# Substitutions in a minibinder against an actinomycete FMN reductase-like domain

A tryptophan in one of the target's helices marks the site studied here, which spans several β-strands and the helices around them. The target is an NADPH-dependent FMN reductase-like domain-containing protein from Actinomycetes. The starting binder, 89 residues long, meets it with three helices, one strand and their connecting loops.

Target sequence: MRVVDLAELNLPFHDEPGQPVDGGPYAHEHTRRWSEATDAADAFVFVMPEYNRGYSAPLKNALDYLYREWHHKPAGFVSYGMSSAGMRAVEQLKPVLGALRMVPLAESVNIGLRQAVADDGTFMPSAPMRAAAQGMLDELRLIAELMSAARIEVRA

Starting binder: MRISELLERLFSAIASGYRRAVESGGGEGARLFNELIVRFRLEALSSEDSPLSPEERNEILIDLLEQLLASSSSPAERAFYEAQLAKRR

Predicted structure:
């Protein structure tokens, strides 16, 4: 398990002269590093807030940099927000992942911040939240095994 | 790695990211929410038993394969999905 914080990744706005669908060669070192890291992964979990009922610009930008590196890989979600616990942002992201030929999981972890953050600012996962995350990770494993076989068979 | 270990690492990453967002925003509000892409290799996900029954796993895979087949225009993808469905039905 490797964690990428998008603030630390700090990709510029998409700056590749080529189209992502062509799969490279990439002009920029930051793109080549992102491509290598993404291509090496078999599954993802997106941890994301909801802004204006949608997902963030940094997340869309990171997705838009690449194309084939995402193909045939499952994606789970941990969303957070106040009123919807970020569920609307997750639903808007799924068509984007479909265009990238990813497999978005049906199960997600939706965090209501009023309930999950103590008065001192500590993040406190509840028992139902832990159960949802367990179910998500178990489904992620199952689907990652199938989709790994698909990448081998379809590309061969 | 066991699912329980992955679960604890996932929540630790979320908690750490949330703390960094609060600290970097000059207090609450500026960056309450961190955005993470958590990446897994298959070997890290496949190191122990699943709590799902064989029947539950099969149902999940059938539903997924039917959705993938309905949305795929690739002959190679469709052939793979059809073969996988045939094994499970």
């Amino acid at each position: 398990m490797r964690v990428v914080d998008l603030a630390e990744l700090n990709l510029p706005f998409h700056d590749e002269p080529g189209q992502p669908v062509d799969g490279g060669p990439y002009a920029h070192e930051h793109t080549r590093r992102w491509s290598e890291a993404t291509d090496a992964a078999d599954a993802f979990v997106f941890v994301m807030p909801e802004y204006n009922r949608g997902y963030s610009a940094p997340l869309k930008n990171a997705l838009d940099y690449l194309y084939r590196e995402w193909h045939h890989k499952p994606a789970g979600f941990v969303s957070y927000g106040m009123s919807s616990a970020g569920m609307r942002a997750v639903e808007q992201l799924k068509p984007v992942l479909g265009a990238l030929r990813m497999v978005p999981l049906a199960e997600s972890v939706n965090i209501g911040l009023r309930q999950a953050v103590a008065d001192d600012g500590t993040f406190m996962p509840s028992a139902p939240m832990r159960a949802a995350a367990q179910g998500m990770l178990d489904e992620l494993r199952l689907i990652a095994e199938l989709m790994s076989a698909a990448r081998i068979e379809v590309r061969a | 790695m066991r699912i329980s270990e992955l679960l604890e690492r996932l929540f630790s990453a979320i908690a750490s990211g949330y703390r960094r967002a609060v600290e970097s925003g000059g207090g609450e509000g500026a960056r309450l929410f961190n955005e993470l892409i958590v990446r897994f290799r298959l070997e890290a996900l496949s190191s122990e038993d699943s709590p799902l029954s064989p029947e539950e796993r099969n149902e999940i895979l059938i539903d997924l394969l039917e959705q993938l087949l309905a949305s795929s225009s690739s002959p190679a993808e469709r052939a793979f999905y059809e073969a996988q469905l045939a094994k499970r039905r």

All structures and binding changes come from computational modelling, not measurement. Each trial makes substitutions in the parent sequence, the best binder so far.

## 1. L45Q and R57V

Binder Leu45 rests against target Arg141, and binder Arg57 against target Leu142. In this variant, the predicted interaction is weaker than in the parent sequence. Val57 still reaches Leu142, but Gln45 has no stable partner, and the binder's second helix loses contacts. Reduced nonpolar packing is a plausible cause.

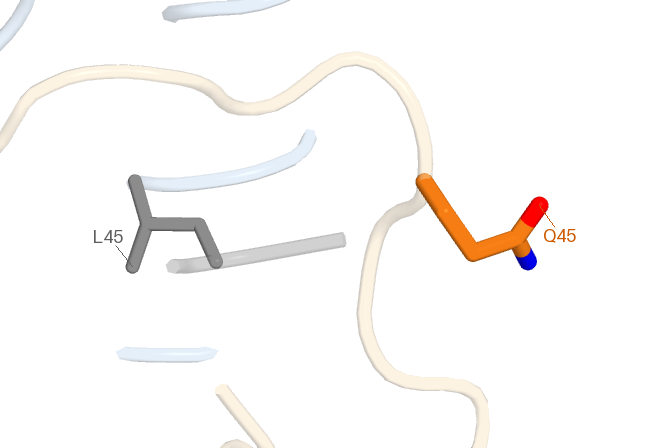
L45Q, with the old binder overlaid on the new pose, the old side chain gray and the new orange; no target residue (blue in other close-ups) is near enough to appear. Here and below, any dashes link polar atoms that lie close in one sampled model; the text follows the consensus of the predictions, so the two can differ.

## 2. L7E, I14L and Y81Q

Binder Leu7 contacts target Ala133 and Leu137, Ile14 contacts target Val47, Val78 and Phe123, and Tyr81 grazes the target. These substitutions are predicted to make the binder bind worse. Leu14 keeps its partners and Gln81 has none. Glu7 trades its nonpolar contacts for a salt bridge with target Arg130, probably a poor exchange.

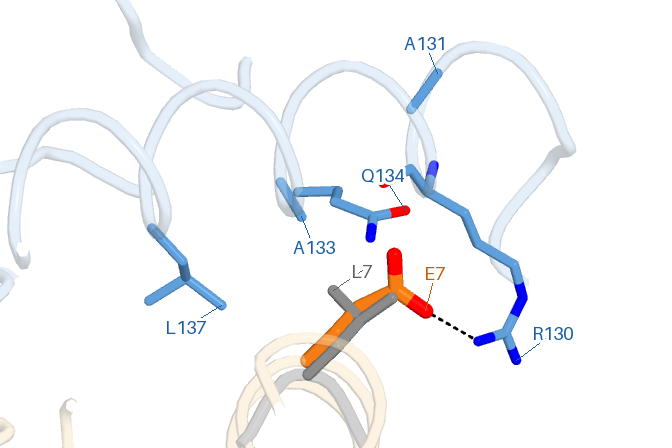
L7E near target Arg130, Ala133 and Leu137.

## 3. E48Q and L61D

Binder Glu48 skims target Arg141, while Leu61 lies on target Leu142 and Leu146. The pair likely yields a looser binder, by prediction. Gln48 makes no lasting contact and Asp61 only brushes Leu142, suggesting that a short, charged side chain suits this leucine patch poorly.

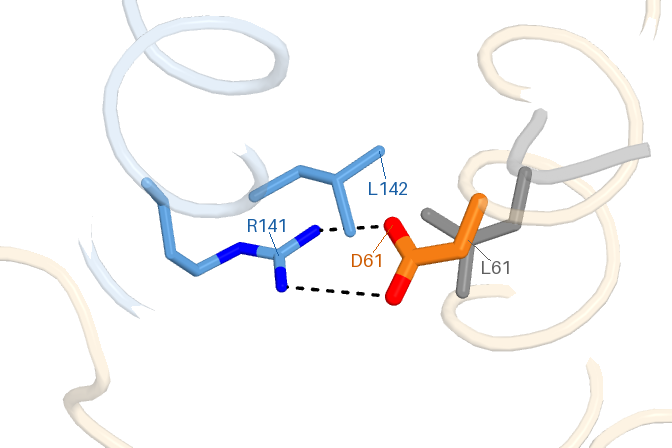
L61D near target Arg141 and Leu142, with the old binder overlaid on the new pose.

## 4. F40Q, L42K and E77H

Binder Phe40 packs among target Met1, Phe44, Val45, Leu137 and Leu140 and forms backbone hydrogen bonds with Asp42 and Ala43. Binder Leu42 contacts target Asp42, Ala144 and Glu145, and Glu77 bonds to target His72 and Arg101. Carrying these substitutions, the binder forms a weaker modelled interaction. Gln40 and Lys42 largely disengage, and His77 packs without the polar bonds. Loss of the phenylalanine anchor may matter most, although it is not tested alone.

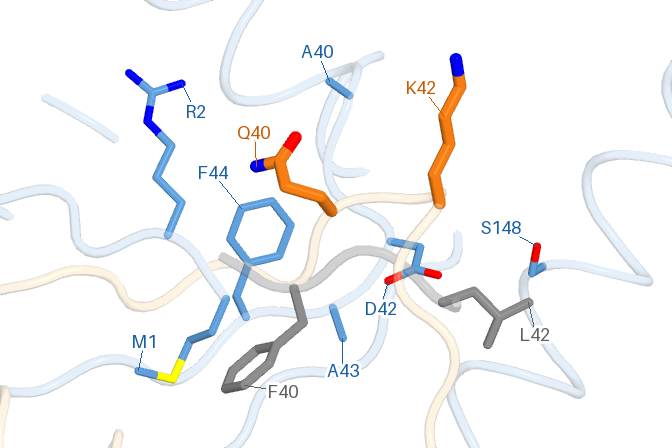
F40Q and L42K near target Met1, Asp42, Ala43 and Phe44.

## 5. V38W and F80L

Binder Val38 touches target Met1 and Val45, and Phe80 covers target Leu146, Ala149, Ala150 and Glu153. Here the computed interaction is weaker than in the parent sequence. Trp38 keeps its backbone pairing and adds target Val3, whereas Leu80 reaches only target Val154. Either lost aromatic coverage or the tryptophan's bulk could be responsible.

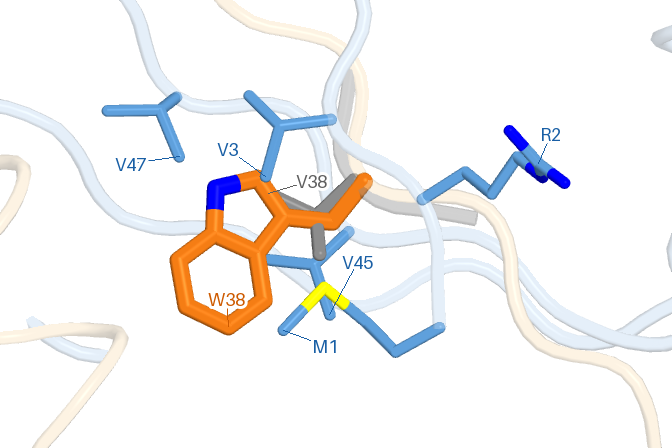
V38W near target Met1, Val3 and Val45.

## 6. I37L, E48F and I60V

Binder Ile37 sits among target Leu6, Trp34, Phe46 and Leu59. Glu48 skims target Arg141, and Ile60 touches target Leu142. The model has this variant binding worse. Leu37 exchanges Leu6 and Leu59 for target Phe44 and Trp70, and Val60 leaves Leu142. These changes in fit may outweigh Phe48's new packing on target Asp138 and Arg141.

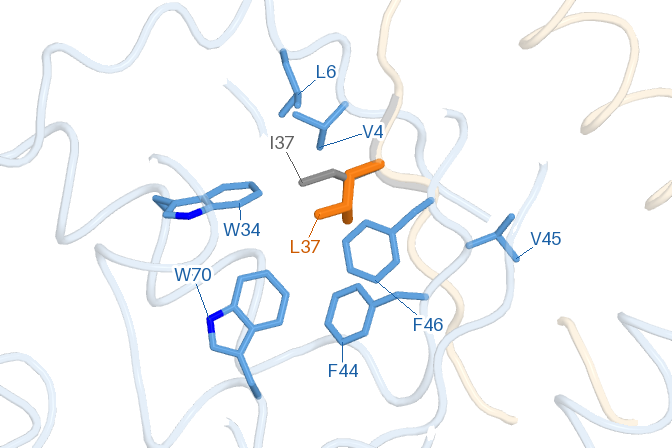
I37L near target Leu6, Trp34, Phe44, Phe46 and Trp70.

## 7. E8K and L65A

Binder Glu8 forms a salt bridge with target Arg130, and Leu65 contacts target Leu146. The variant is expected to bind about as tightly as the parent sequence, which is retained. Both contacts disappear, though binder Leu64 now reaches Leu146. Neither original contact seems essential.

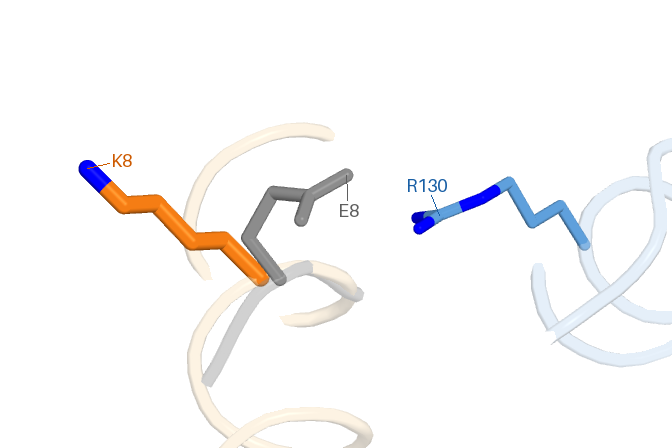
E8K near target Arg130.

## 8. F11Y, L36R and E77W

Binder Phe11 nestles among target Phe123, Pro125, Met129, Arg130 and Ala133. Leu36 lies across target Val3, Asp5 and Val47, and Glu77 bonds to target His72 and Arg101. With these substitutions, the predicted interaction weakens. Tyr11 gains hydrogen bonds to the target backbone, Arg36 gains a salt bridge with Asp5, and Trp77 replaces polar bonds with packing. The new bonds may not repay the cost of placing polar groups on nonpolar surfaces.

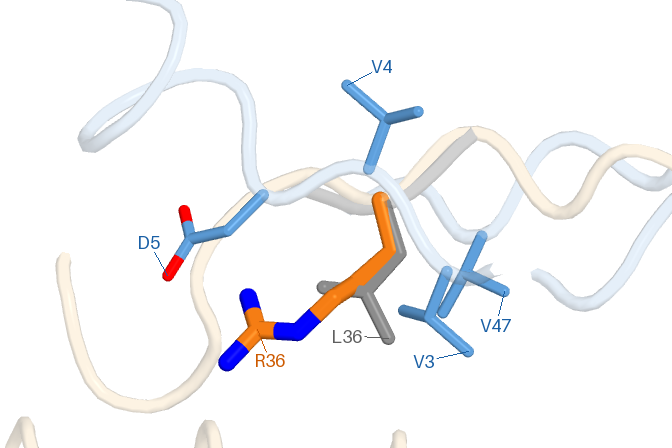
L36R near target Val3, Asp5 and Val47.

## 9. L36V and R41M

Binder Leu36 packs on target Val3, Asp5 and Val47, pairing with the Val47 backbone, while Arg41 grazes target Ala40 and Asp42. In this variant, predicted binding is far weaker. The model cannot place the binder reliably, so contacts offer no explanation, and neither substitution can be singled out.

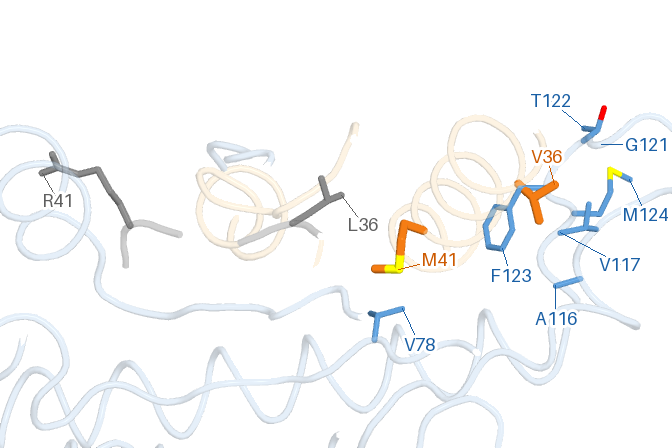
L36V and R41M, with the variant overlaid on the earlier pose and target Val78, Val117 and Phe123 among the residues drawn.

## 10. R39M and L45F

Binder Arg39 packs on target Val4, Ala37, Ala41 and Phe44, with its charge close to target Arg2. Binder Leu45 rests on target Arg141. The pair is predicted to improve binding and enters the parent sequence. Met39 preserves the backbone bond to Arg2 and adds target Trp34 and Thr38, while Phe45 stays on Arg141. Relief of charge repulsion and fuller packing probably help, although the two substitutions are not separated.

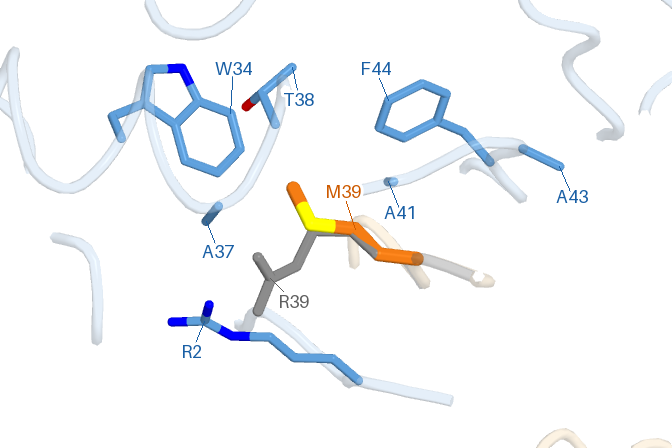
R39M near target Arg2, Trp34, Ala37, Thr38 and Phe44.

## 11. F11I and L68I

Binder Phe11 occupies the hollow between target Phe123 and Ala133, and Leu68 touches target Met147. The result is likely a looser binder in the model. Ile11 retains only target Pro125 and Arg130, and Ile68 loses Met147. Hydrophobicity alone appears insufficient when the shape changes.

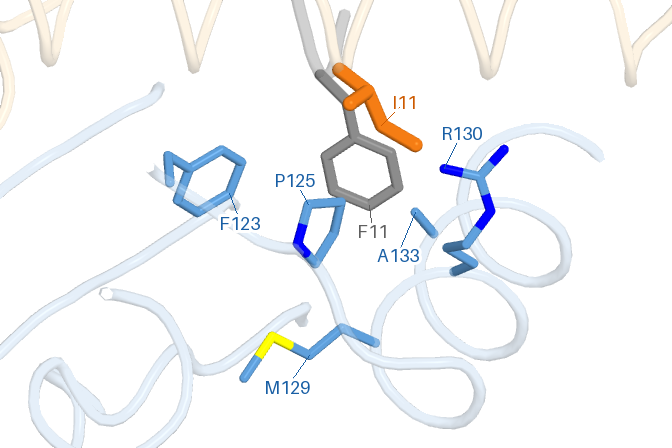
F11I near target Phe123, Pro125, Met129, Arg130 and Ala133.

## 12. E8Q and L42G

Binder Glu8 pairs with target Arg130, and Leu42 packs on target Asp42, Ala144 and Glu145. Carrying both substitutions, the binder forms a weaker computed interaction. Gln8 loses the salt bridge, and Gly42 keeps only a backbone bond to Asp42. Because losing that bridge is tolerated in trial 7, the missing leucine is the likelier cause.

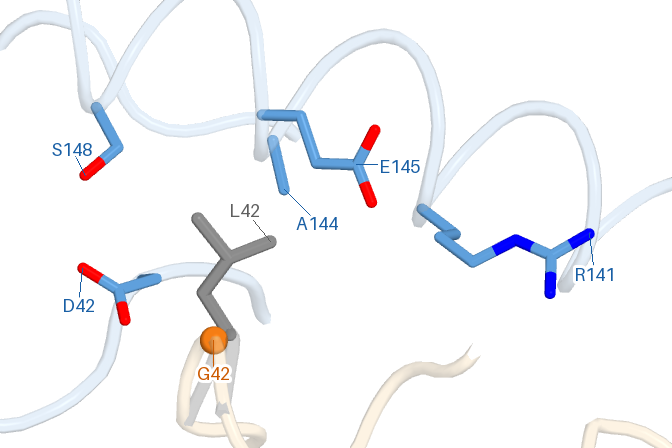
L42G near target Asp42, Ala144 and Glu145.

## 13. E35P, P51V and A76K

Binder Glu35 contacts target Leu6, Pro49 and Ser56, Pro51 touches target Asp138, and Ala76 grazes target Val154. The predicted interaction is stronger in this variant, which becomes the parent sequence. Pro35 keeps the backbone bond to Leu6 and packs on target Met48, perhaps stiffening the entry to the binder's strand. Val51 packs on target Gln134 and bonds to Asp138 through its backbone. Lys76 packs on Val154 and bonds to the backbone of target Ala156. Any of the three could contribute.

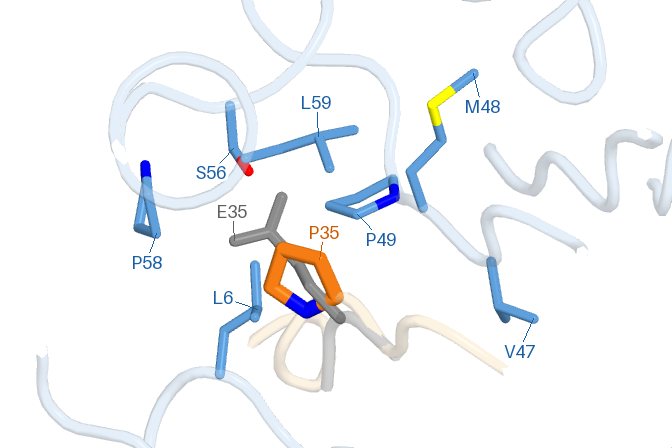
E35P near target Leu6, Met48, Pro49 and Ser56.

## 14. A15G, F33M and S47A

Binder Ala15 touches target Phe123, Phe33 packs on target Tyr80 with a backbone hydrogen bond, and Ser47 skims target Arg141. These substitutions leave predicted binding about the same and are not kept. Met33 preserves both Tyr80 contacts. Gly15 draws away from Phe123 while Ala47 settles on Arg141, so small effects may cancel.

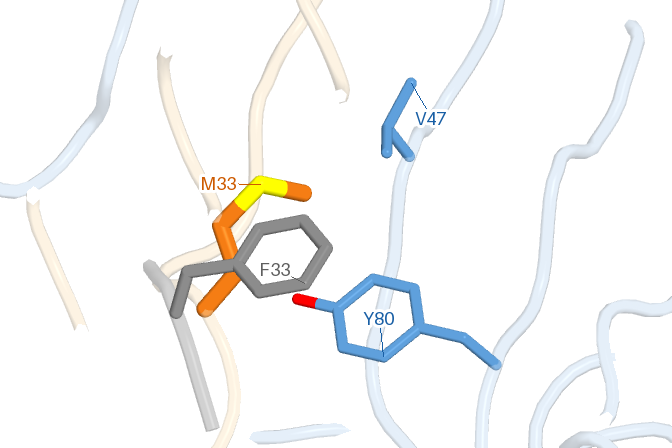
F33M near target Val47 and Tyr80.

## 15. R31S and F33M

Binder Arg31 has no regular partner, and Phe33 lies on target Tyr80. The variant is expected to be neither tighter nor looser, so the parent sequence stands. Ser31 adds a backbone bond to target Tyr51, and Met33 again holds Tyr80. Position 33 apparently does not need a ring.

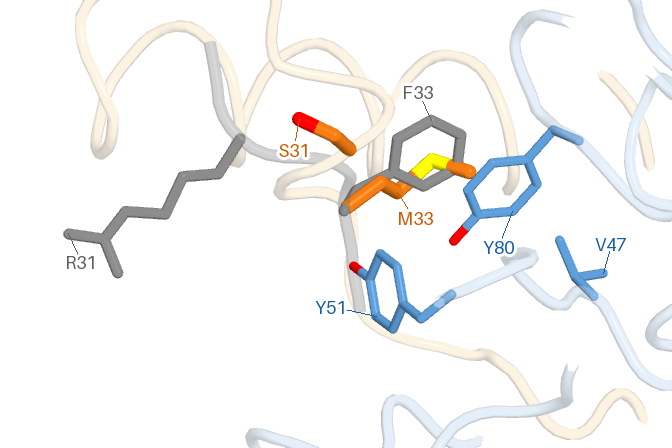
R31S and F33M near target Tyr51 and Tyr80.

## 16. Y18F, L36D and F45L

Binder Tyr18 touches target Val117, and Leu36 spans target Val3, Asp5 and Val47. Phe45 now contacts target Leu137 as well as Arg141. With these substitutions, the modelled interaction is weaker. Phe18 gains nonpolar partners, but Leu45 loses Leu137, and Asp36 stops packing on Val47 and sits near the like-charged Asp5. Repulsion and lost packing plausibly dominate.

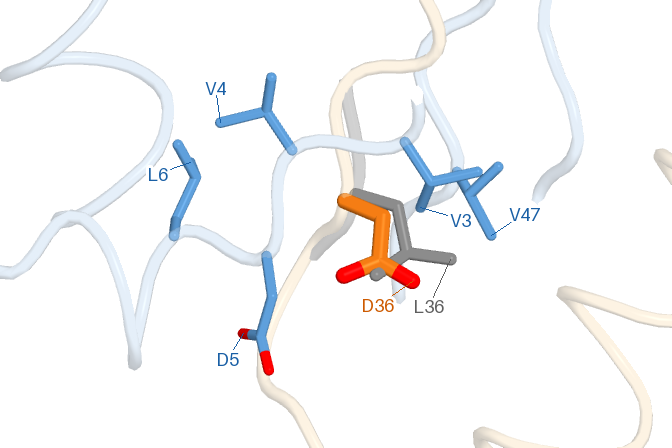
L36D near target Val3, Asp5 and Val47.

## 17. A15L, L42R and S46W

Binder Ala15 touches target Phe123, Leu42 packs on target Asp42, Arg141, Ala144 and Glu145, and Ser46 skims Arg141. Predicted binding is far weaker in this variant. Leu15 stays on Phe123, and Trp46 finds no partner. Arg42 bonds to target Ser148 but packs only on Asp42. This fits a preference for leucine at 42, though the contacts do not explain so large a drop.

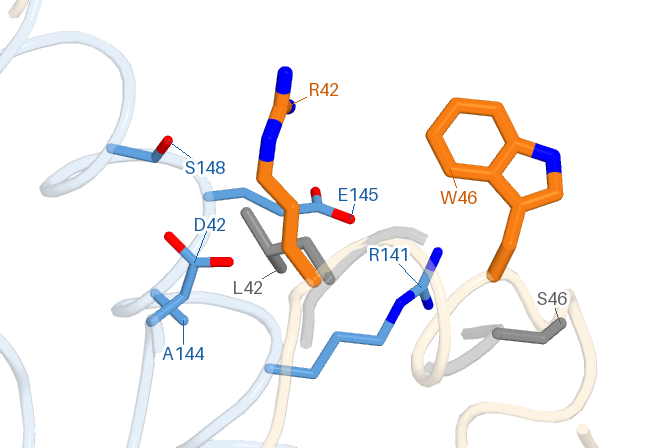
L42R and S46W near target Asp42, Arg141, Ala144, Glu145 and Ser148.

## 18. V38I and E43L

Binder Val38 contacts target Met1 and Val45, while Glu43 has no stable partner. The pair makes little difference to predicted binding and is not kept. Ile38 adds target Val3 and Val47, and Leu43 remains unengaged. Position 38 seems to tolerate a modest enlargement without clear benefit.

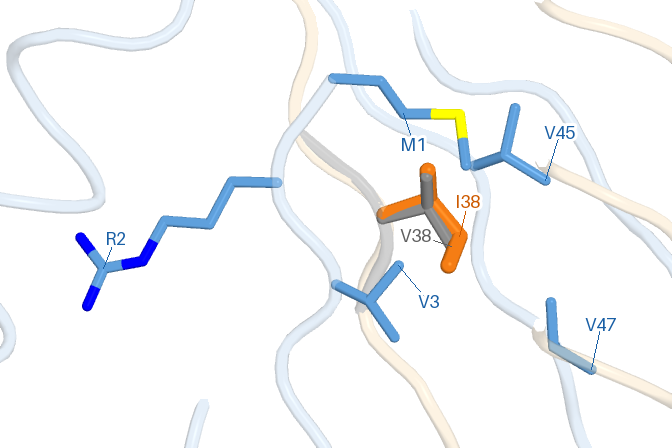
V38I near target Met1, Val3, Val45 and Val47.

## The resulting design

The best design comes from trial 13 and carries E35P, R39M, L45F, P51V and A76K. Its interface is confidently modelled, and it is predicted to bind far better than the starting binder.

Final binder: MRISELLERLFSAIASGYRRAVESGGGEGARLFNPLIVMFRLEAFSSEDSVLSPEERNEILIDLLEQLLASSSSPKERAFYEAQLAKRR

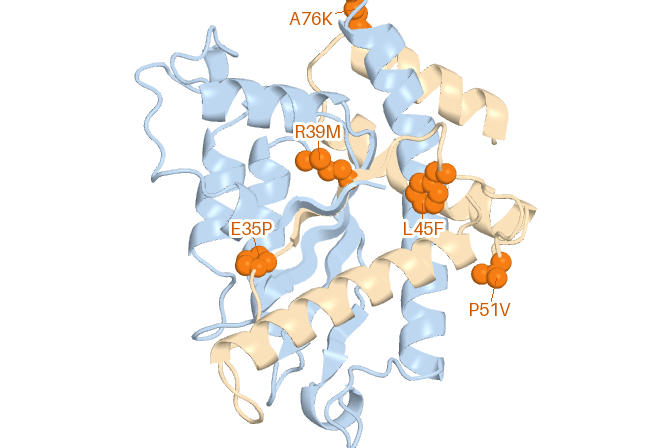
The whole final complex, with the target pale blue, the binder pale orange and side chains that differ from the start as orange spheres.

## What the predictions favor

The predictions favor a binder whose residues 35–40 pair through their backbone with target residues 2–6 and 42–47, presenting nonpolar side chains. Leu36 covers target Val3 and Val47, Ile37 and Met39 meet target Trp34, and Phe40 reaches target Leu137 and Leu140. Valine or isoleucine suits position 38.

Around this strand, the favored binder keeps Phe11 beside target Phe123, Leu42 against target Ala144 and Phe45 on target Arg141. Leu7, Ile60, Leu61 and Phe80 cover nonpolar patches on the target's helices. Pro35, Val51 and Lys76 are supported as a group, while positions 8, 33 and 65 appear more permissive.

Because substitutions are tested together, these preferences remain inferences. The predictions argue against positive charge beside target Arg2, negative charge beside target Asp5, shrinking the aromatic anchors, and trading well-fitted nonpolar side chains for polar ones, even when a new salt bridge or hydrogen bond forms.